# A nanobody on a YbaB/EbfC family protein, mutation by mutation

The target is a YbaB/EbfC DNA-binding family protein from Micromonosporaceae; the stretch used here may be one domain of it. The binder is a nanobody, a single antibody domain that usually meets its target through three loops, CDR1, CDR2 and CDR3, held on a framework. Residues are numbered sequentially along each chain shown, not by an antibody scheme.

Target sequence: MWSDEAALDAAARRLDDWEAGFADRAQRARSLAARMRKLTGTAQSPDRSITATVDSSGRLLDLRLDESTRQHSAAQTARQVLATTRAAHADLLRQVTDATRDTLGDDPAGQAVIDAYRPGPGGTGA

Starting nanobody: QVQLVESGGGLVQAGGSLRLSCAASGFTSGIAYMWWYRQAPGKEREWVAAINRDGSFIWYADSVKGRFTISRDNAKNTVYLQMNSLKPEDTAVYYCNVQEARGPGQFIDYWGQGTQVTVSA

Backbone model:
Amino acid sequence: MWSDEAALDAAARRLDDWEAGFADRAQRARSLAARMRKLTGTAQSPDRSITATVDSSGRLLDLRLDESTRQHSAAQTARQVLATTRAAHADLLRQVTDATRDTLGDDPAGQAVIDAYRPGPGGTGA
Amino acid sequence: QVQLVESGGGLVQAGGSLRLSCAASGFTSGIAYMWWYRQAPGKEREWVAAINRDGSFIWYADSVKGRFTISRDNAKNTVYLQMNSLKPEDTAVYYCNVQEARGPGQFIDYWGQGTQVTVSA
């Protein structure tokens, strides 16, 4: 699980120079955090036989395997499940990016939020 | 509206190379995933390769691994398929596909018109 909530909270706390607008920006950041907790990412394998959905913490929420997967080895299916799950995480990142830019624009706090959802080094791990 | 236009197909001898392009337009943000599929006469459409927006996810069908390379140019919103060491079995119409997620486990597909690749023995 990546540190989306901690990164958002840390970014919001670094906005210490905005005396007149501070409460408004803080409320927008908290509204963004609440919105992001409801997001899911979803993806399919290239042959459409596997569908993965992850929650806002990046945990696997749902996994569907069609009967066509029985035409593959277990090892191939396992590799496709992992790859499809990582693709679902990329879809989540896209949605987080869109929501963050809609709410915070190009403010440095927004980029910190987006960066917190990026996969760590070696994220494609196959 | 949304359009996908493939190009780069043609006739080539076995062992030769071709480079396919797929230009996407009408999408408001960057495209998350683009796929190449192919369909040979009398066969079902099969996937060939896929790439996500930043290139961190790249998939190849076993039949083309090591011979084909997918890449993308985000400035042009274009995906390429470099096909090397072509075999007669690679003869097919090649299609570009974009899949848009509409919710958990729900997708809409957009397809191009296809480009013919013919590999002579």
């Amino acid at each position: 699980m990546w540190s989306d909530e901690a990164a958002l909270d840390a970014a919001a706390r670094r906005l210490d120079d905005w005396e007149a607008g501070f409460a408004d920006r803080a409320q927008r950041a908290r509204s963004l955090a609440a919105r992001m907790r409801k997001l899911t990412g979803t993806a399919q394998s290239p042959d459409r036989s596997i569908t993965a959905t992850v929650d806002s913490s990046g945990r696997l929420l749902d996994l569907r395997l069609d009967e066509s997967t029985r035409q593959h080895s277990a090892a191939q299916t396992a590799r496709q499940v992992l790859a499809t799950t990582r693709a679902a995480h990329a879809d989540l990142l896209r949605q987080v990016t869109d929501a963050t830019r809609d709410t915070l624009g190009d403010d440095p706090a927004g980029q910190a939020v987006i960066d917190a959802y990026r996969p760590g080094p070696g994220g494609t791990g196959a | 509206q949304v359009q996908l236009v493939e190009s780069g197909g043609g006739l080539v001898q076995a062992g030769g190379s071709l480079r396919l392009s797929c230009a996407a337009s009408g999408f408001t943000s960057g495209i998350a995933y683009m796929w190449w599929y192919r369909q040979a006469p009398g066969k079902e459409r099969e996937w060939v390769a896929a790439i996500n927006r930043d290139g961190s996810f790249i998939w190849y069908a076993d039949s083309v691994k090591g011979r084909f390379t997918i890449s993308r140019d985000n400035a042009k919103n274009t995906v390429y398929l470099q096909m090397n060491s072509l075999k007669p079995e690679d003869t097919a119409v090649y299609y570009c596909n974009v899949q848009e997620a509409r919710g958990p486990g729900q997708f809409i597909d957009y397809w191009g018109q296809g480009t013919q690749v013919t590999v002579s023995a």

All the structures, and every verdict on binding below, come from computer prediction; none was measured in a laboratory.

In the starting model, the nanobody sat across three neighboring parts of the target. The first was a helix, where CDR1 residue Y33 packed on A87 and CDR2 residue F57 lay over R86, A87 and A90. The second was a loop around P46, covered by three binder tryptophans: W35, W47 and W59. R48, in the same loop, formed a salt bridge with the binder's D109 and hydrogen bonds with Y37 and N97. The third was a pair of strands, where F107 in CDR3 packed on T42, A43, Q44 and T51. Nearby, Q99 hydrogen-bonded to Q44, and the backbone of G105 hydrogen-bonded to T42.

Each trial below changed the best design so far, called the current lead. A mutation was carried forward only if its trial produced a new lead.

## Trial 1: F57Q + G105Q + F107L

This trial changed one CDR2 residue, F57Q, and two CDR3 residues, G105Q and F107L. The combination is predicted to be very harmful, and the starting design remained the current lead. F57 had packed on the helix at R86, A87 and A90, F107 had covered the strand residues, and G105 had offered its backbone to T42. With all three changed, the model no longer settled on a reliable arrangement, so the new contacts can't be read. One plausible reason is the loss of two aromatic rings from largely nonpolar contacts, but the trial can't say which mutation mattered most.

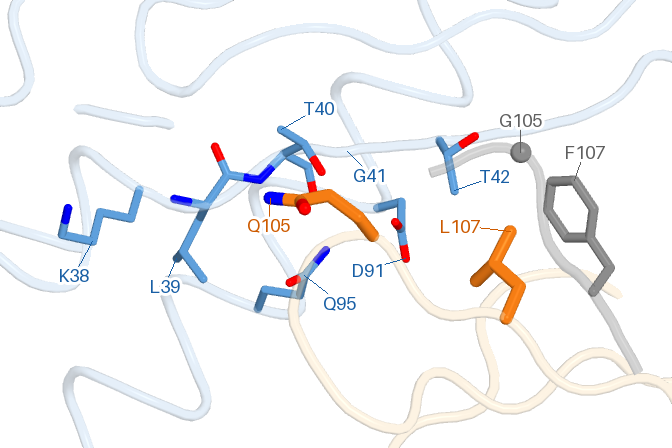
G105Q and F107L laid onto the earlier pose, near target residues T42, D91 and Q95; the old side chains are gray, the new ones orange and the target's residues blue. The close-ups each come from a single predicted structure, whose polar contacts are dashed; the discussion ignores those that don't recur across predictions.

## Trial 2: A32Y + S56D + N97D

Here A32Y fell in CDR1, S56D in CDR2 and N97D in CDR3. Together they underperformed the current lead in silico by a wide margin, so none was kept. Before the change, A32 and S56 had no lasting contact with the target, while N97 hydrogen-bonded to R48. The variant had no dependable pose. An aspartate near the positively charged R48 might have looked attractive on charge alone, so the contacts don't explain the result, and the three effects can't be separated.

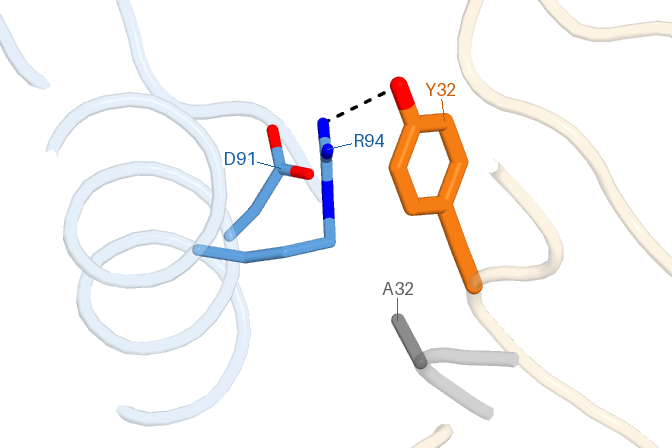
A32Y in CDR1, with target residues D91 and R94.

## Trial 3: W35M + R53W

W35M removed a CDR1 tryptophan, and R53W placed one in CDR2. The pair is predicted to be roughly neutral, and the current lead stayed unchanged. W35 had packed on P46, a contact that M35 did not replace. R53 had only grazed R94 on the helix, whereas W53 packed against it. W59 also lost its contact with S45. The likely reading is a trade: the large, flat tryptophan gained surface at R94 while the P46 loop lost some cover.

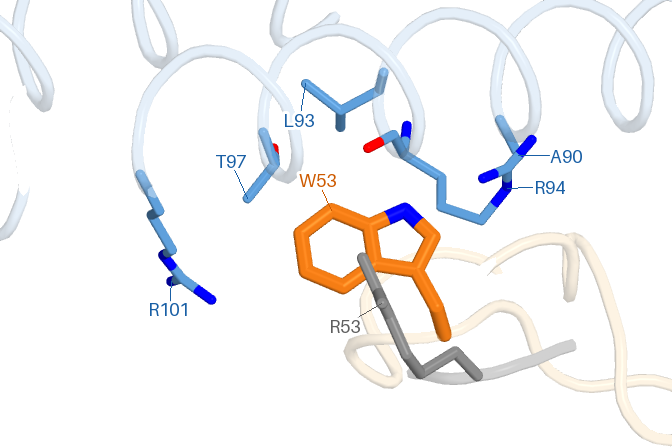
R53W in CDR2, beside target residues A90, R94 and T97.

## Trial 4: G30S

G30S was a single mutation in CDR1. Predicted binding was weaker than the current lead's, so the glycine stayed. G30 had made no steady contact with the target, and the serine variant gave no trustworthy pose to compare. Glycine is unusually flexible, and adding even a small side chain may have disturbed the loop, though the contacts themselves offer no direct explanation.

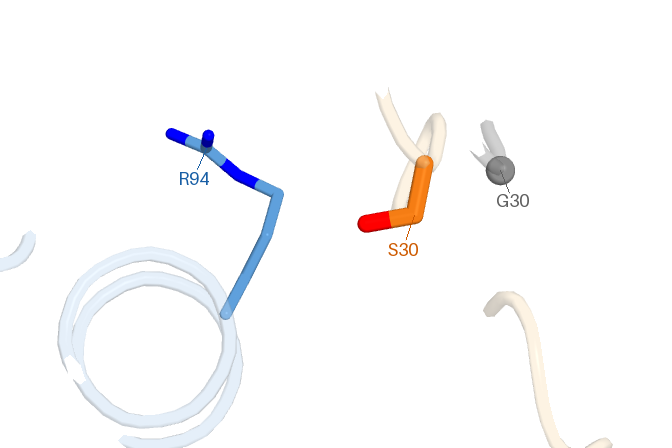
G30S laid onto the earlier pose, with target residue R94.

## Trial 5: A101I

A101I enlarged a small side chain in CDR3. It outperformed the current lead in silico and became the new lead. A101 had only brushed T42 and D91; I101 packed firmly on T42. The gain came even though Y33 lost its packing on A87. A reasonable inference is that the larger nonpolar side chain filled space beside T42 that alanine had left open.

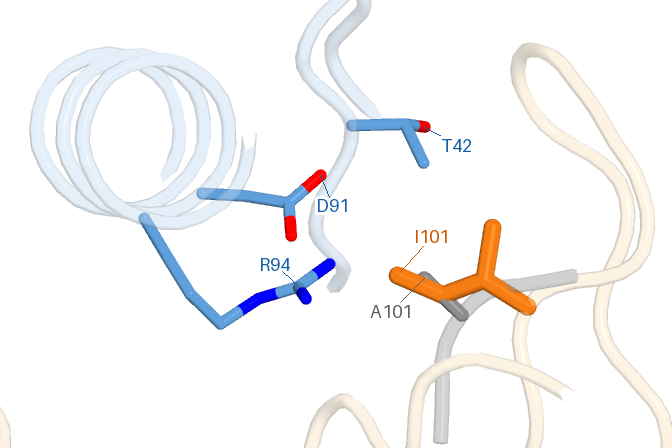
A101I in CDR3, beside target residues T42, D91 and R94.

## Trial 6: I31S

I31S exchanged a greasy CDR1 residue for a small polar one. On the lead carrying I101, the mutation is predicted to be very harmful, and I31 was retained. The isoleucine had no steady contact with the target, and the serine version did not yield a pose that could be relied on. The contacts therefore give no reason for so large a drop. What the trial does show is the effect of this mutation alone, in this particular design.

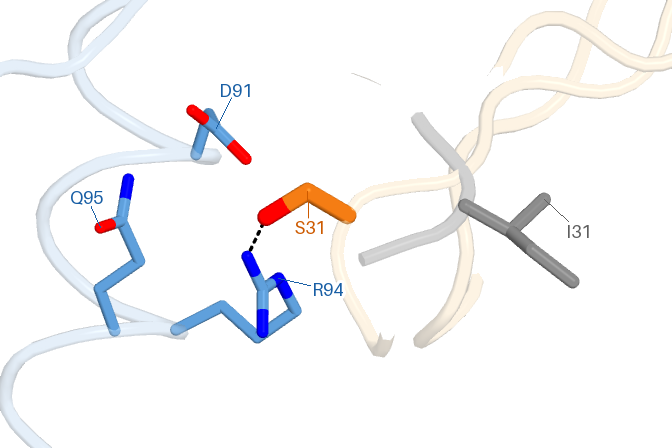
I31S in CDR1, near target residues D91, R94 and Q95.

## Trial 7: P104V

P104V altered a single CDR3 residue. Predicted binding was much weaker, leaving the current lead in place. P104 had lightly touched T40, T42 and T53, but the valine variant's placement was too uncertain to interpret. Proline restricts the backbone more than valine does, so the loop may have lost a useful constraint. With such slight contacts beforehand, that remains a tentative explanation.

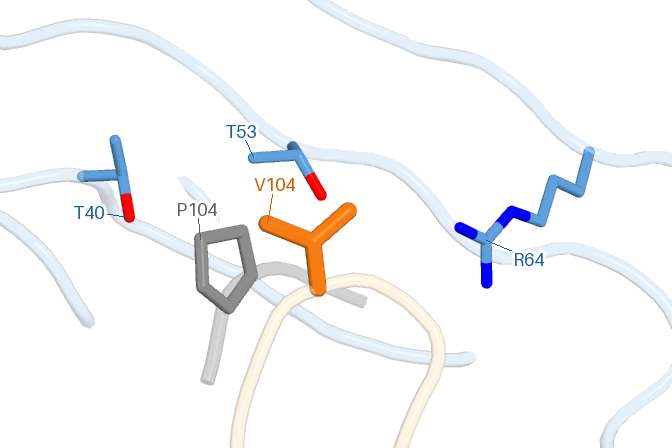
P104V laid onto the earlier pose, near target residues T40 and T53.

## Trial 8: F57L + D109E

F57L changed CDR2, and D109E changed CDR3. The pair fell far short of the current lead in silico and was not carried forward. F57 had packed on R86, A87 and A90, while D109 had held a salt bridge with R48. Neither replacement could be followed to a confident new contact. Leucine is nonpolar but lacks an aromatic ring, and glutamate keeps the negative charge on a longer side chain, so a change of shape may have mattered at either site. The trial doesn't isolate which.

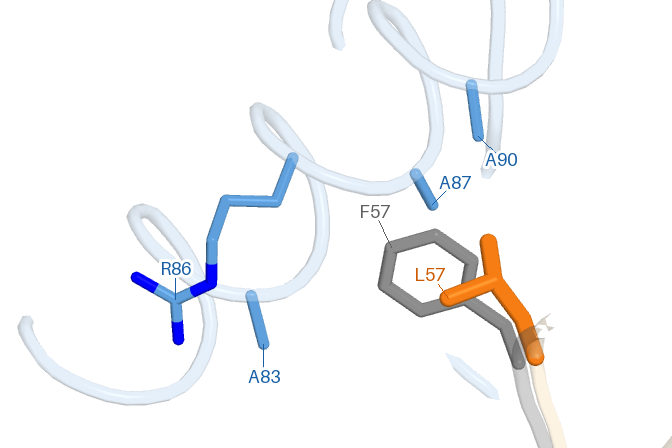
F57L laid onto the earlier pose, over target residues A83, R86, A87 and A90.

## Trial 9: W35L + R53K + F107T

This trial combined W35L in CDR1, R53K in CDR2 and F107T in CDR3. It is predicted to be severely harmful, and the current lead survived. In that lead, W35 packed on P46 and F107 on T42, A43, Q44 and T51. R53 packed on R94 despite their like charges, and formed a salt bridge with D98. The variant's pose was too unsure to show what replaced them. Two large aromatic side chains had been cut down at once, which plausibly cost packing, but the individual effects remain unknown.

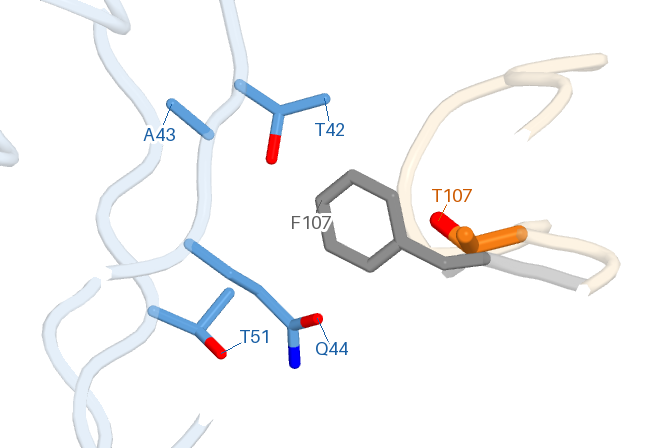
F107T laid onto the earlier pose, with target residues T42, A43, Q44 and T51.

## Trial 10: S56Y + F107L

S56Y added a bulky ring in CDR2, while F107L removed one from CDR3. Predicted binding was far weaker, and neither mutation was adopted. S56 had merely skimmed A90, whereas F107 had broad packing across T42, A43, Q44 and T51. The model gave no clear pose for the double mutant. Leucine's smaller, nonaromatic side chain may have covered the strands less well, although crowding from Y56 is also possible.

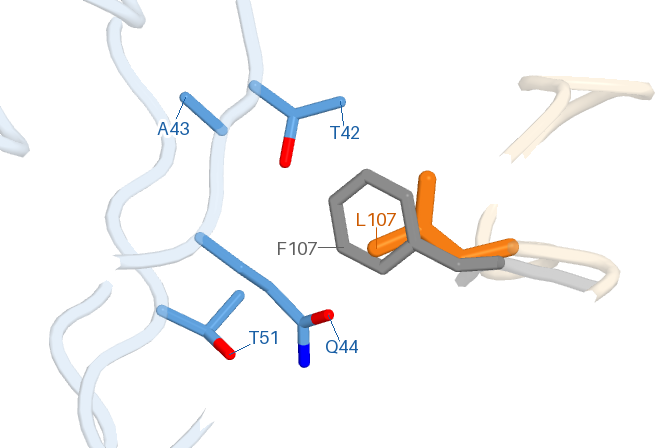
F107L laid onto the earlier pose, with target residues T42, A43, Q44 and T51.

## Trial 11: R53K + Q99T + F107L

R53K in CDR2 was joined by Q99T and F107L in CDR3. The trio markedly underperformed in silico, so the current lead was unchanged. R53 had packed on R94 and paired with D98, Q99 had hydrogen-bonded to Q44, and F107 had packed on the strands. No reliable set of replacement contacts emerged. Lysine preserves the positive charge at position 53, so net charge alone is an unlikely cause; threonine, being shorter than glutamine, may not have reached Q44. Blame still can't be assigned to one mutation.

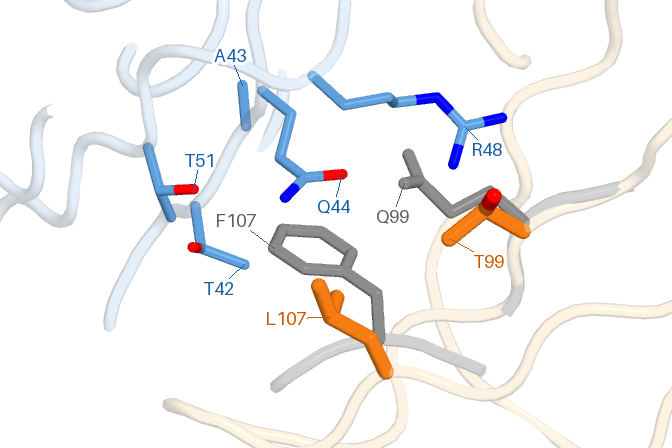
Q99T and F107L laid onto the earlier pose, near target residues T42, Q44, R48 and T51.

## Trial 12: I31S + N52Y + F57V

I31S changed CDR1, while N52Y and F57V changed CDR2. Together they are predicted to be helpful, and all three entered the new lead. S31 packed on R94. N52 had barely met A90, but Y52 packed on A90 and D91, and its side chain hydrogen-bonded to D91's backbone. V57 kept the packing on R86 and A87 but lost A90. Elsewhere, Y33 gained packing on A43 and a side-chain hydrogen bond to T42's backbone, and I101 reached D91, while R53 lost its salt bridge with D98.

Tyrosine can both pack and hydrogen-bond, which fits its new role here. The credit still belongs to the set. I31S had been very harmful alone in the earlier lead, so its effect appears to depend on its surroundings.

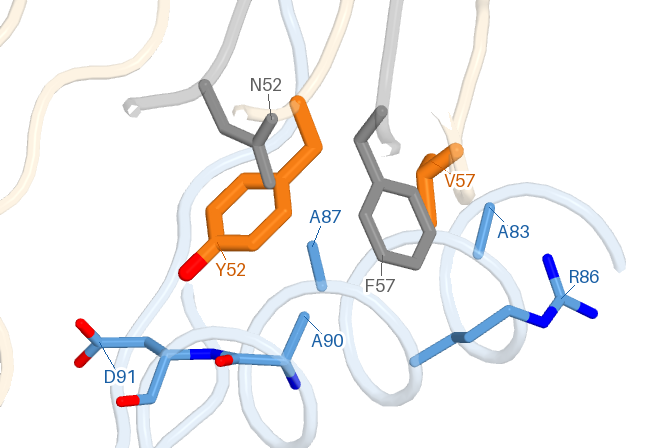
N52Y and F57V in CDR2, along target residues A83, R86, A87, A90 and D91.

## Trial 13: A32Y + Y33W

A32Y and Y33W changed adjacent residues in CDR1. The double mutant outperformed its predecessor in silico, and both mutations were carried forward. Y32, like A32, made no steady target contact. Y33 had bonded to T42's backbone and packed on A43; W33 instead packed on A87. Alongside this, S31 gained hydrogen bonds to D91 and R94, and Y52 gained one to R94. There were losses too: Y37's bond to P46's backbone, W47's contact with D47 and V57's contact with R86.

The broad tryptophan ring plausibly suits the small, nonpolar A87. Because Y32 arrived at the same time, this trial alone can't credit W33 with the gain.

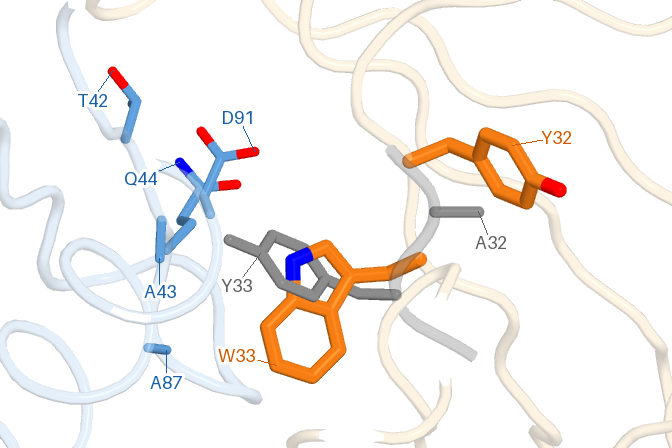
A32Y and Y33W in CDR1, with target residues T42, A43, A87 and D91.

## Trial 14: N97W

N97W put a large aromatic residue into CDR3. It is predicted to be very harmful, so N97 remained. In the current lead, N97 only grazed R48, and W97 did much the same. The visible loss was elsewhere, in Y52's hydrogen bond to R94. The tryptophan's bulk may have disturbed the fit, but the contacts only partly account for so large a decline.

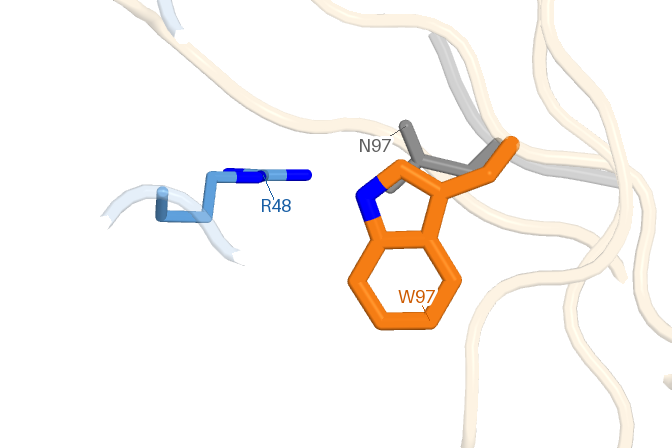
N97W in CDR3, beside target residue R48.

## Trial 15: S31P + Y52L + G103K

S31P, Y52L and G103K changed CDR1, CDR2 and CDR3 respectively. Predicted binding was much weaker, and the current lead held. S31 had hydrogen-bonded to D91 and R94; P31 only packed on R94. Y52 had bonded to and packed on the same two residues, whereas L52 packed on A90 instead. G103's faint contact with T42 disappeared. R53 also lost its packing on R94 and its salt bridge with D98.

Some contacts were gained: W33 with A43, W59 with S45, and a hydrogen bond from N97 to R48. They evidently did not compensate in the prediction. Replacing polar side chains with nonpolar ones beside the charged D91 and R94 is a likely contributor, though the three mutations were not separated.

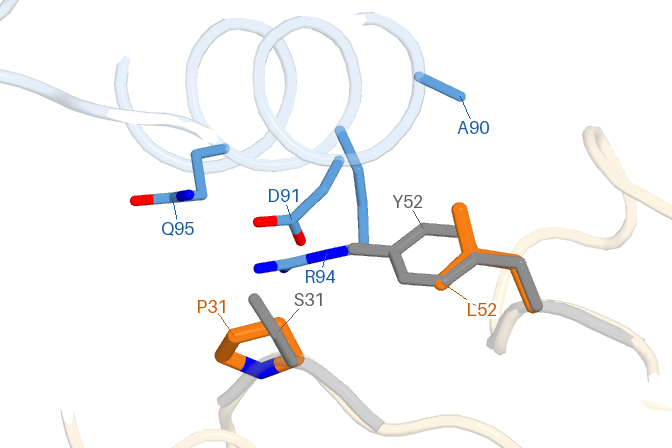
S31P and Y52L, near target residues A90, D91 and R94.

## Trial 16: W33F

W33F tested a smaller aromatic residue in CDR1. Predicted binding was weaker, and W33 stayed in the lead. W33 had packed on A87, while F33 only skimmed A43 and A87. The backbone of G105 regained its hydrogen bond to T42, but that did not offset the change. Since this was a single mutation, it supports tryptophan over phenylalanine here, probably because the larger ring covers A87 better.

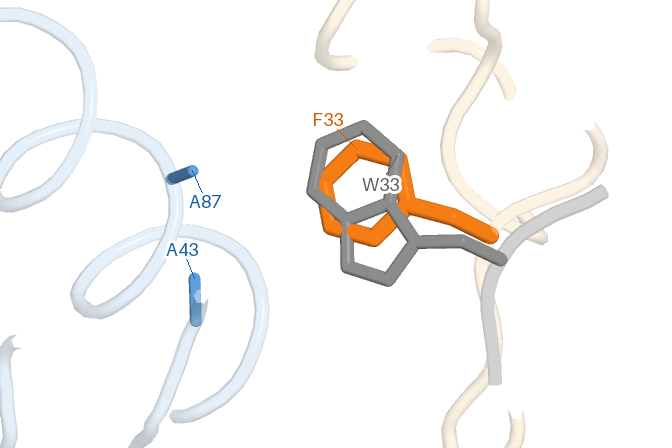
W33F in CDR1, with target residues A43 and A87.

## The final design

The overall best design was the lead established by A32Y + Y33W. It carries I31S, A32Y, Y33W, N52Y, F57V and A101I, and its predicted binding is far stronger than the starting design's. The model is confident about how it sits, but whether it binds in reality is unknown.

Final nanobody: QVQLVESGGGLVQAGGSLRLSCAASGFTSGSYWMWWYRQAPGKEREWVAAIYRDGSVIWYADSVKGRFTISRDNAKNTVYLQMNSLKPEDTAVYYCNVQEIRGPGQFIDYWGQGTQVTVSA

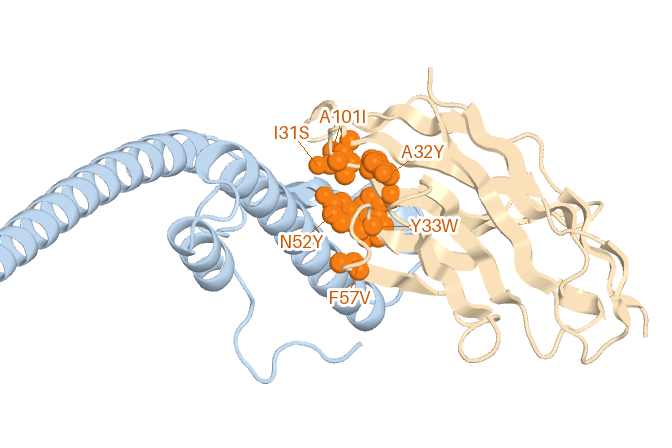
The whole final complex, with the target pale blue, the binder pale orange and the side chains that differ from the start shown as orange spheres.

## What this target wants from a binder

On the helix, the predictions favor a broad aromatic side chain over A87 and polar partners for D91 and R94. W33 fills the first role, and the direct comparison with phenylalanine supports it. S31 and Y52 fill the second by hydrogen bonding, while R53 pairs with D98 and D54 packs on R94. Proline at 31 and leucine at 52 did badly together, so losing that polar network looks unwise. Serine at 31 needs the right surroundings, since it failed in an earlier lead.

Around the P46 loop, the final model keeps W35, W47 and W59 as nonpolar cover, with D109 and Y37 holding R48. W35 may be less essential than it looks, because W35M was tolerated alongside R53W. Keeping D109 is the cautious choice, as glutamate was tried only with another mutation.

Along the strands, a medium-sized nonpolar residue at 101 suits T42, and the change from alanine to isoleucine was tested by itself. F107 covers T42, Q44 and T51, and Q99 bonds to Q44. Every trial that replaced F107 fared far worse, but always in company, so the case for it is strong without being isolated.

Finally, residues with little target contact can still matter. Single mutations at G30, P104 and N97 all weakened predicted binding, so these are better left alone. At 57, valine succeeded within a group, while glutamine and leucine appeared only in groups that failed; the predictions therefore allow valine there without proving it best.